# A helical minibinder against a Bacillaceae DUF2573 protein

A tryptophan marks the binding site on this DUF2573 domain-containing protein from Bacillaceae. Its indole ring lies on a helical surface where nonpolar side chains are interspersed with lysines and an arginine. Every structure and outcome described here is computed, and none rests on a binding measurement.

Target sequence: MNDQFTEQFDGLIEKYTELLTGENDFELQEKVRYWALYSYIAKSMPALAKHWNATYPEAKQDMIKLIQEIKKLNDDYREQKEKA

Starting minibinder, 93 residues: MSKSEENYLKMLKLGEKLIKNLKDNGYSDKDVLRVSSVAYTVVGSLYEDGAASDDAVKKLAKIVKKVGKGKYASATDVVLSIFFLHNEMMLAN

The starting binder meets the target mainly through its own helix 4, with a smaller contribution from helix 2. Each candidate makes one change to the parent sequence, meaning the best design at that point, and is compared with it.

## Helix 2 and the face of helix 4

D49A removes a carboxylate from binder helix 2, where Asp49 rests against target Pro46 and has a backbone hydrogen bond with Lys50. In predicted binding, this candidate far outperforms the parent sequence, and the change is kept. Ala49 only grazes those residues, but binder Thr41 and Ser45 now meet target Lys43, and Ser45 hydrogen-bonds to the backbone of target Ala42. Binder Tyr72 loses its packing against target Arg78. A small, helix-favoring residue probably lets helix 2 settle better against the target.

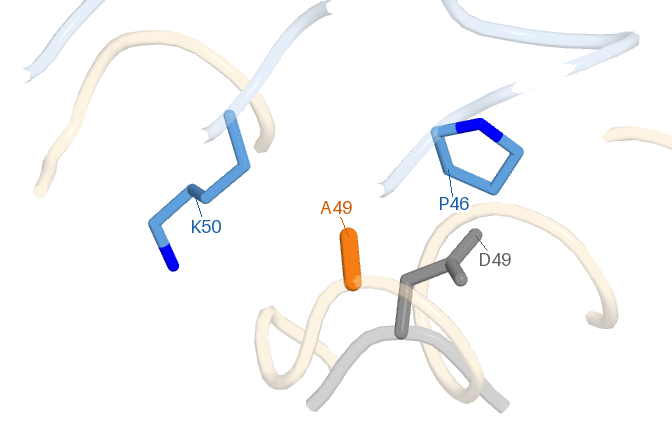
D49A beside target Pro46 and Lys50, with the old side chain in gray, the new one in orange and target residues in blue. Only one of the repeated predictions is pictured each time, with dashes for its possible hydrogen bonds; the discussion ignores those that don't recur across predictions.

D77Q neutralizes an aspartate in binder helix 4 that lies against target Arg78. Relative to the parent sequence, the result is a poorer predicted binder, so Asp77 stays. Gln77 still touches the arginine, which suggests that the negative charge matters beyond the contact itself.

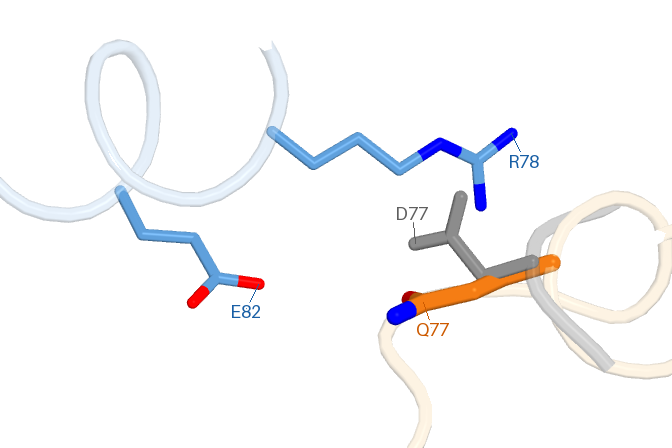
D77Q with target Arg78 and Glu82.

N87F puts an aromatic ring in helix 4, where binder Asn87 hydrogen-bonds to target Trp35 and Ser39 and touches Ile67. The candidate is predicted to associate far less readily than the parent sequence and is dropped. No reliable bound arrangement emerges, so its contacts cannot be read. Phenylalanine cannot make the amide's hydrogen bonds and may also be too bulky.

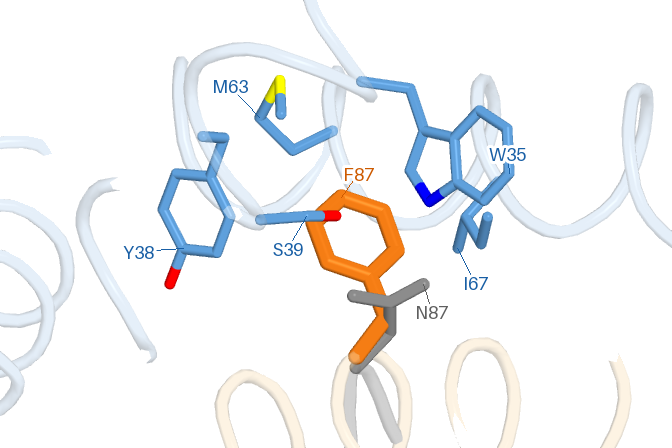
N87F among target Trp35, Tyr38, Ser39, Met63 and Ile67.

F84Y adds a hydroxyl to binder Phe84, which sits among target Trp35, Ile70, Lys71 and Asn74. The swap is expected to leave a much weaker binder, and Phe84 stays. The complex cannot be modelled with confidence, but a plausible explanation is that the site has neither room nor a suitable partner for the hydroxyl.

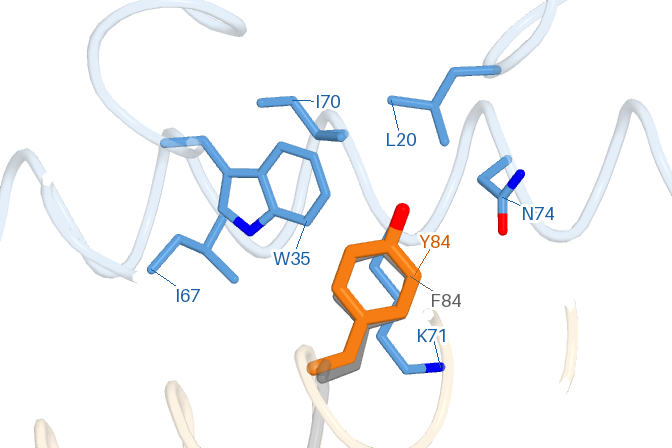
F84Y among target Leu20, Trp35, Ile67, Ile70, Lys71 and Asn74.

## Around target Pro46

A49S adds a hydroxyl to the helix 2 alanine that brushes target Pro46 and Lys50. The modelled complex is less tight than that of the parent sequence, so Ala49 remains. Ser49 does lean against Lys50. Since alanine beats both serine and aspartate, the position seems to prefer a small nonpolar residue with a strong tendency to form helix.

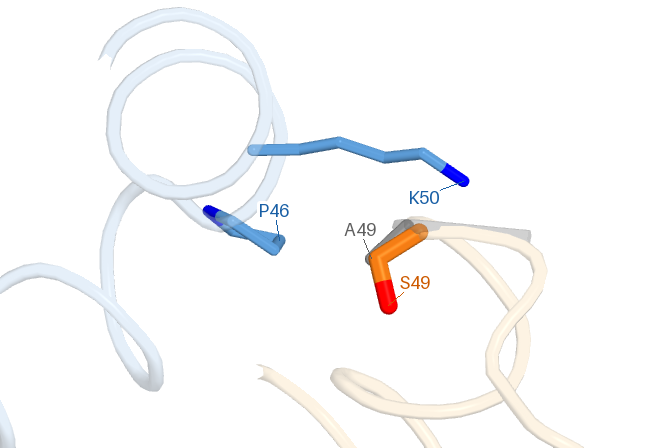
A49S with target Pro46 and Lys50.

Next door, E48H replaces a binder glutamate that rests on target Pro46. Its computed binding falls short of the parent sequence, and it is set aside. His48 touches the same proline, so the contacts do not explain the loss. Giving up a negative charge near a lysine-bearing target helix may contribute.

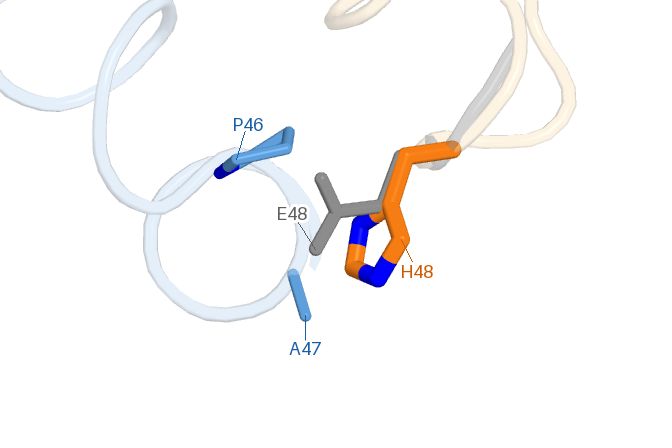
E48H with target Pro46 and Ala47.

## Along helix 4 to the C-terminus

S81D introduces an acid in helix 4, where binder Ser81 has no lasting contact with the target. The change makes a better predicted binder and enters the parent sequence. Asp81 forms a salt bridge with target Arg78, as binder Asp77 now does too, and binder Leu91 gains contact with target Met63. The attraction to Arg78 apparently outweighs repulsion from nearby target Asp75.

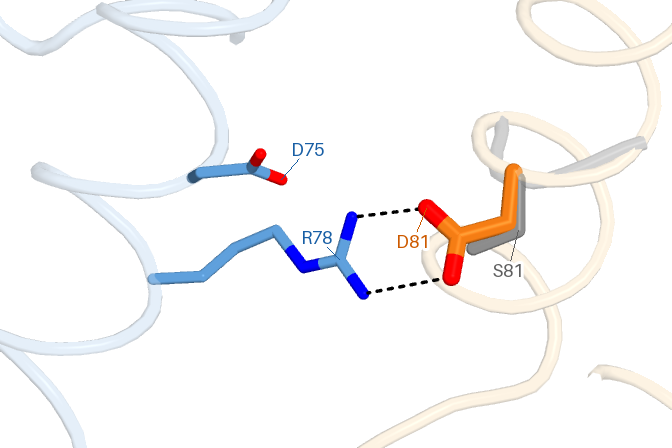
S81D with target Asp75 and Arg78.

L91W enlarges binder Leu91, which nestles against target Tyr38, Met63 and Ile64 near the end of helix 4. The candidate is predicted to associate much less readily than the parent sequence and is not kept. Trp91 contacts target Ile64, Ile67 and Gln68 and has a backbone hydrogen bond with Lys60, while binder Ala49 gains one with target Lys50. The indole seems too large for leucine's place beside Tyr38 and Met63.

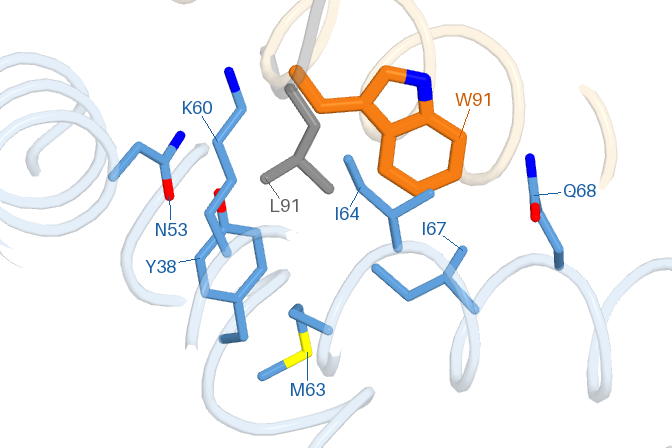
L91W among target Tyr38, Asn53, Lys60, Met63, Ile64, Ile67 and Gln68.

N93Q lengthens the binder's terminal loop residue, which just reaches target Lys60. The swap is expected to leave an equally good binder, and the parent sequence stands. Gln93 has a backbone hydrogen bond with Lys60. Binder Ala49 gains one with target Lys50, although it and binder Met90 stop packing against that lysine. These small shifts may cancel.

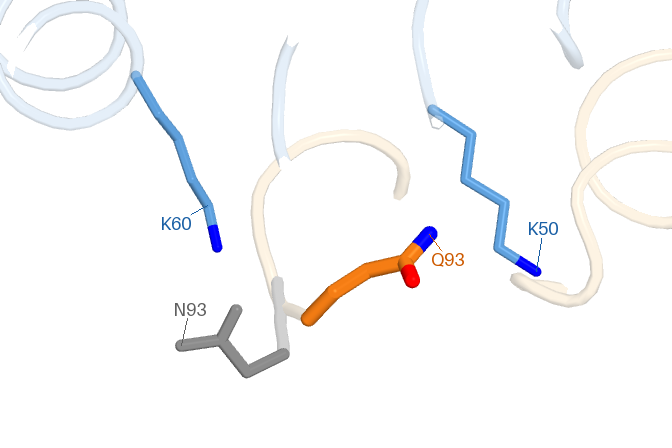
N93Q with target Lys50 and Lys60.

L91E places a charge where binder Leu91 meets target Tyr38, Met63 and Ile64. The predicted complex is far less tight than that of the parent sequence, so leucine stays. Glu91 hydrogen-bonds to target Tyr38 and Asn53, has a backbone hydrogen bond with Lys60 and touches Ile64, while binder Val42 reaches target Lys43. The new bonds probably cannot repay the cost of stripping water from a carboxylate. Taken with the tryptophan result, this points to a need for moderate, nonpolar bulk.

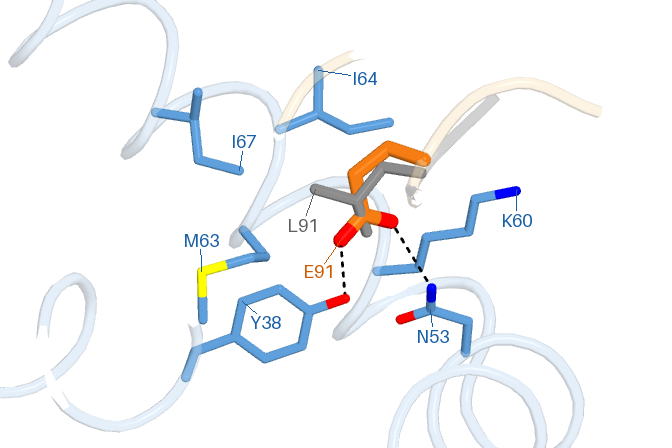
L91E among target Tyr38, Asn53, Lys60, Met63, Ile64 and Ile67.

## Target Trp35 and its charged flanks

V38E replaces a valine in binder helix 2 that makes no consistent target contact. The candidate outperforms the parent sequence in predicted binding and takes its place. Glu38 forms a salt bridge with target Lys43, and binder Ser45 gains a hydrogen bond to that lysine's backbone. The likely advantage is a side chain with both the reach and the charge to engage Lys43.

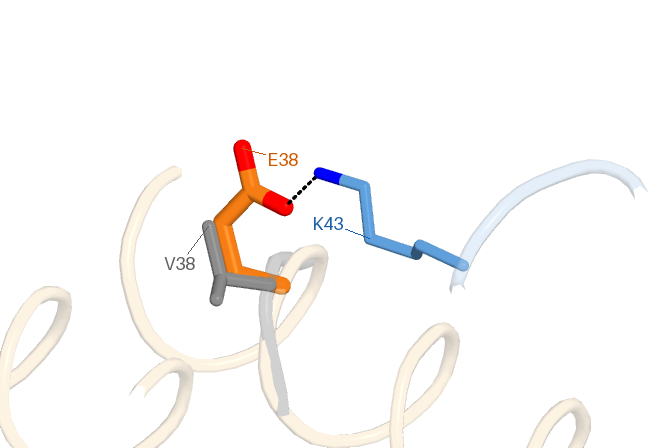
V38E with target Lys43.

F84V removes the binder ring that contacts target Trp35, Ile70, Lys71 and Asn74. Relative to the parent sequence, this makes a far poorer binder in the prediction, and it is dropped. Val84 reaches only Lys71, and new contacts from binder Leu80 to Trp35 and Asn74 do not compensate. With tyrosine also disfavored, the site appears closely matched to an unsubstituted phenyl ring.

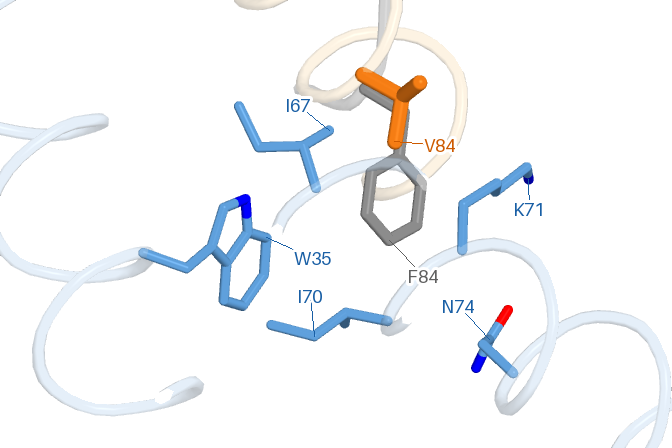
F84V among target Trp35, Ile67, Ile70, Lys71 and Asn74.

N87L substitutes a nonpolar residue of similar size for the binder asparagine that hydrogen-bonds to target Trp35 and Ser39 and touches Ile67. The candidate is computed to associate less readily than the parent sequence, so Asn87 remains. Leu87 fits against target Trp35, Tyr38, Ser39 and Ile67 without those bonds. Binder Ser45 also loses its bond to target Lys43, and binder Leu91 its contact with target Lys60. Both replacements at position 87 suggest that nonpolar surface cannot stand in for the amide.

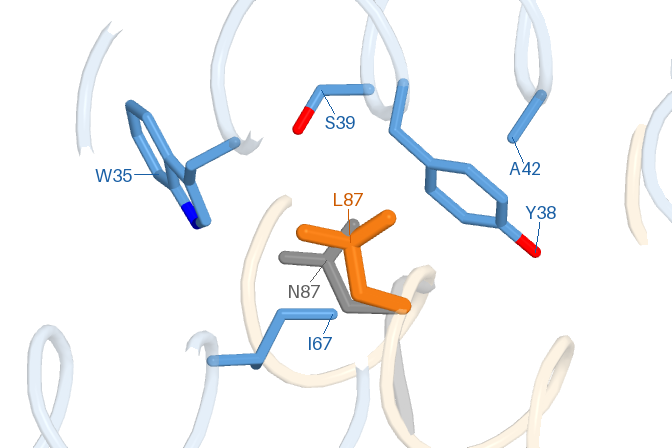
N87L among target Trp35, Tyr38, Ser39, Ala42 and Ile67.

Y72D puts an acid in a binder loop, where Tyr72 now only skims target Arg78. The swap is expected to leave binding about as strong, and it is not adopted. Asp72 finds no stable partner. The backbone hydrogen bonds of binder Ser45 with target Lys43 and binder Asp77 with target Arg78 disappear, but so does the close approach of binder Asp81 to target Asp75. An acid presumably helps only where it can actually engage the arginine.

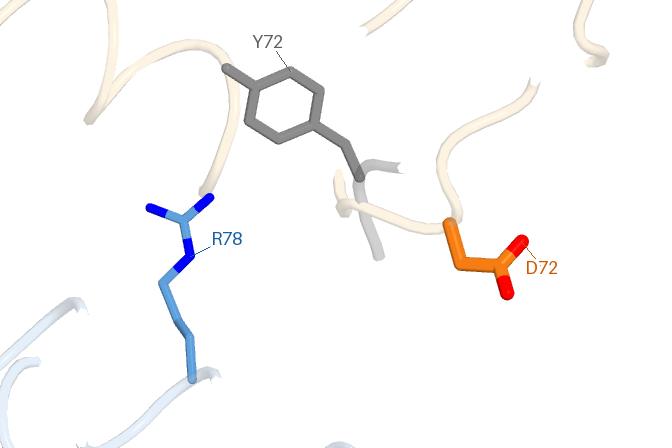
Y72D with target Arg78.

F83I exchanges a ring in binder helix 4, lying against target Lys43, for a branched aliphatic side chain. The modelled complex is tighter than that of the parent sequence, and the change is carried forward. Ile83 contacts target Trp35 instead, while binder Asp77 loses its backbone hydrogen bond with target Arg78. The indole is probably a better partner for a nonpolar side chain than the flexible, charged lysine.

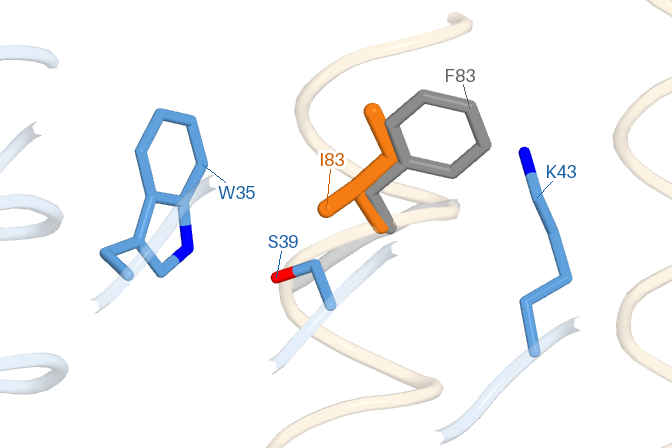
F83I with target Trp35, Ser39 and Lys43.

## Helix 4 on either side of Asn87

M90I alters the binder methionine that lies across target Ala42, Pro46 and Lys50 and has a backbone hydrogen bond with Asn53. Predicted binding parallels that of the parent sequence, which is retained. Ile90 keeps the Ala42 contact and the hydrogen bond, trading Pro46 and Lys50 for target Tyr38. The two ways of packing seem about equally useful.

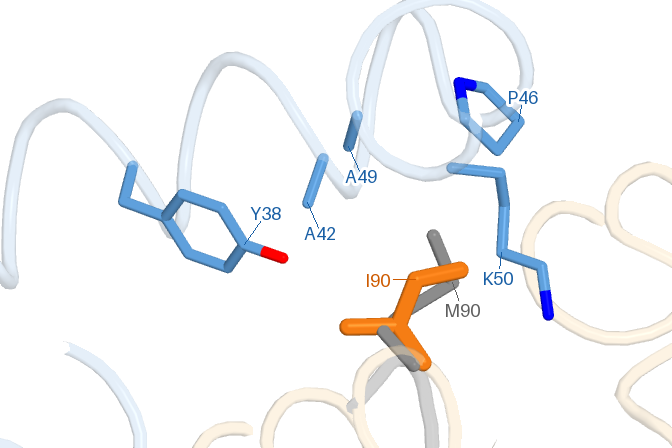
M90I among target Tyr38, Ala42, Pro46, Ala49 and Lys50.

E88Q removes the charge from binder Glu88, which has only glancing contact with target Lys71. The result is predicted to be an equivalent binder, and the parent sequence is unchanged. Gln88 is just as marginal, and binder Ser45 loses its bond to the target Lys43 backbone. The charge at position 88 appears to contribute little.

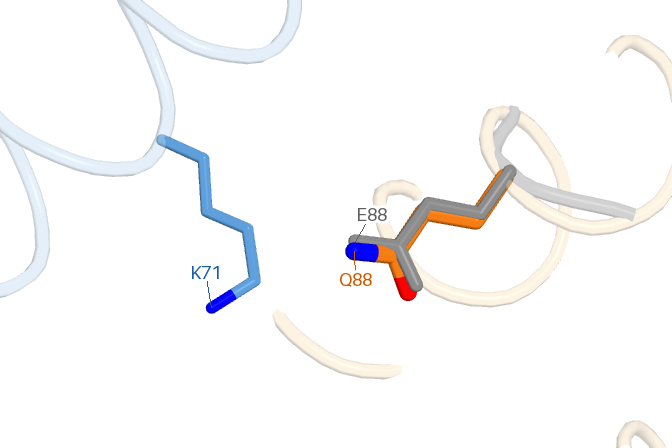
E88Q with target Lys71.

H86P places proline in helix 4, where binder His86 rests against target Ala42 and Lys43. The candidate is predicted to associate far less readily than the parent sequence and is discarded. Pro86 has no persistent target contact. Binder Ser45 loses its bond to target Ala42, binder Ala49 its packing on target Lys50, and binder Asp77 its salt bridge with target Arg78, although Ser45, Asp77 and binder Glu88 pick up other contacts. Proline lacks the backbone NH that a helix needs, so distortion of helix 4 could explain such scattered effects.

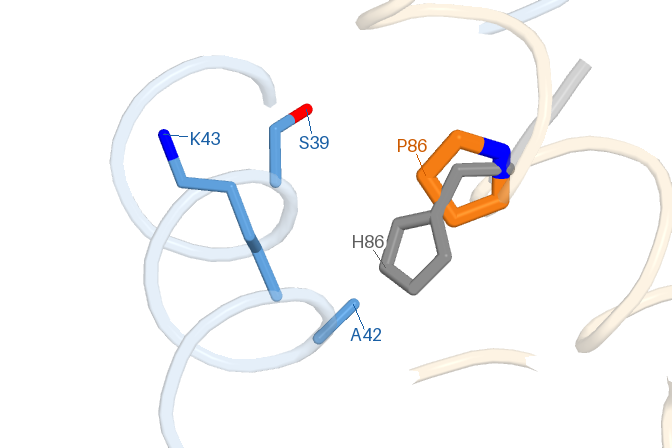
H86P with target Ser39, Ala42 and Lys43.

## The whole interface

The best design combines D49A, S81D, V38E and F83I. It is predicted to bind far better than the starting design, and its interface is modelled with confidence.

Final sequence: MSKSEENYLKMLKLGEKLIKNLKDNGYSDKDVLRVSSEAYTVVGSLYEAGAASDDAVKKLAKIVKKVGKGKYASATDVVLDIIFLHNEMMLAN

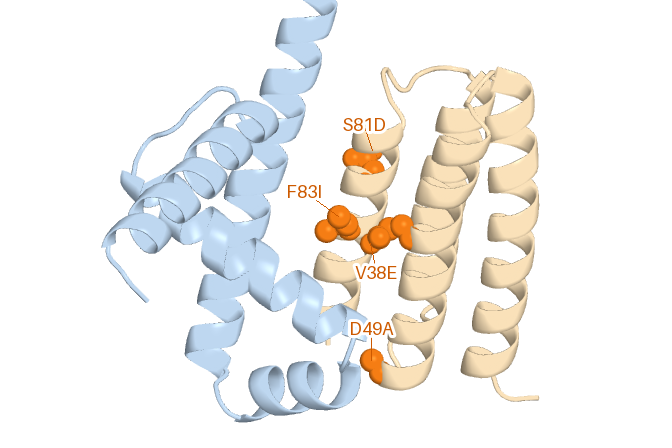
The final complex, with the target in pale blue, the binder in pale orange and side chains that differ from the start as orange spheres.

The predictions favor a core built on binder helix 4. Phe84 supplies a phenyl ring against target Trp35, Ile70, Lys71 and Asn74, and Asn87 supplies an amide for target Trp35 and Ser39. Aliphatic side chains suit binder position 83, against target Trp35, and position 91, where leucine meets target Tyr38 and Ile64.

Around that core, the predictions favor acids that reach the target's basic residues: binder Glu38 for Lys43, and binder Asp77 and Asp81 for Arg78. On helix 2 they prefer alanine at 49 and glutamate over histidine at 48, with Ser45 bonding to the target backbone. Binder positions 72, 88, 90 and 93 each tolerate the one alternative tried.

The predictions argue against shrinking or hydroxylating Phe84, making position 87 nonpolar, placing a large ring or an acid at 91, putting a polar residue at 49, neutralizing Asp77, or interrupting helix 4 with proline at 86.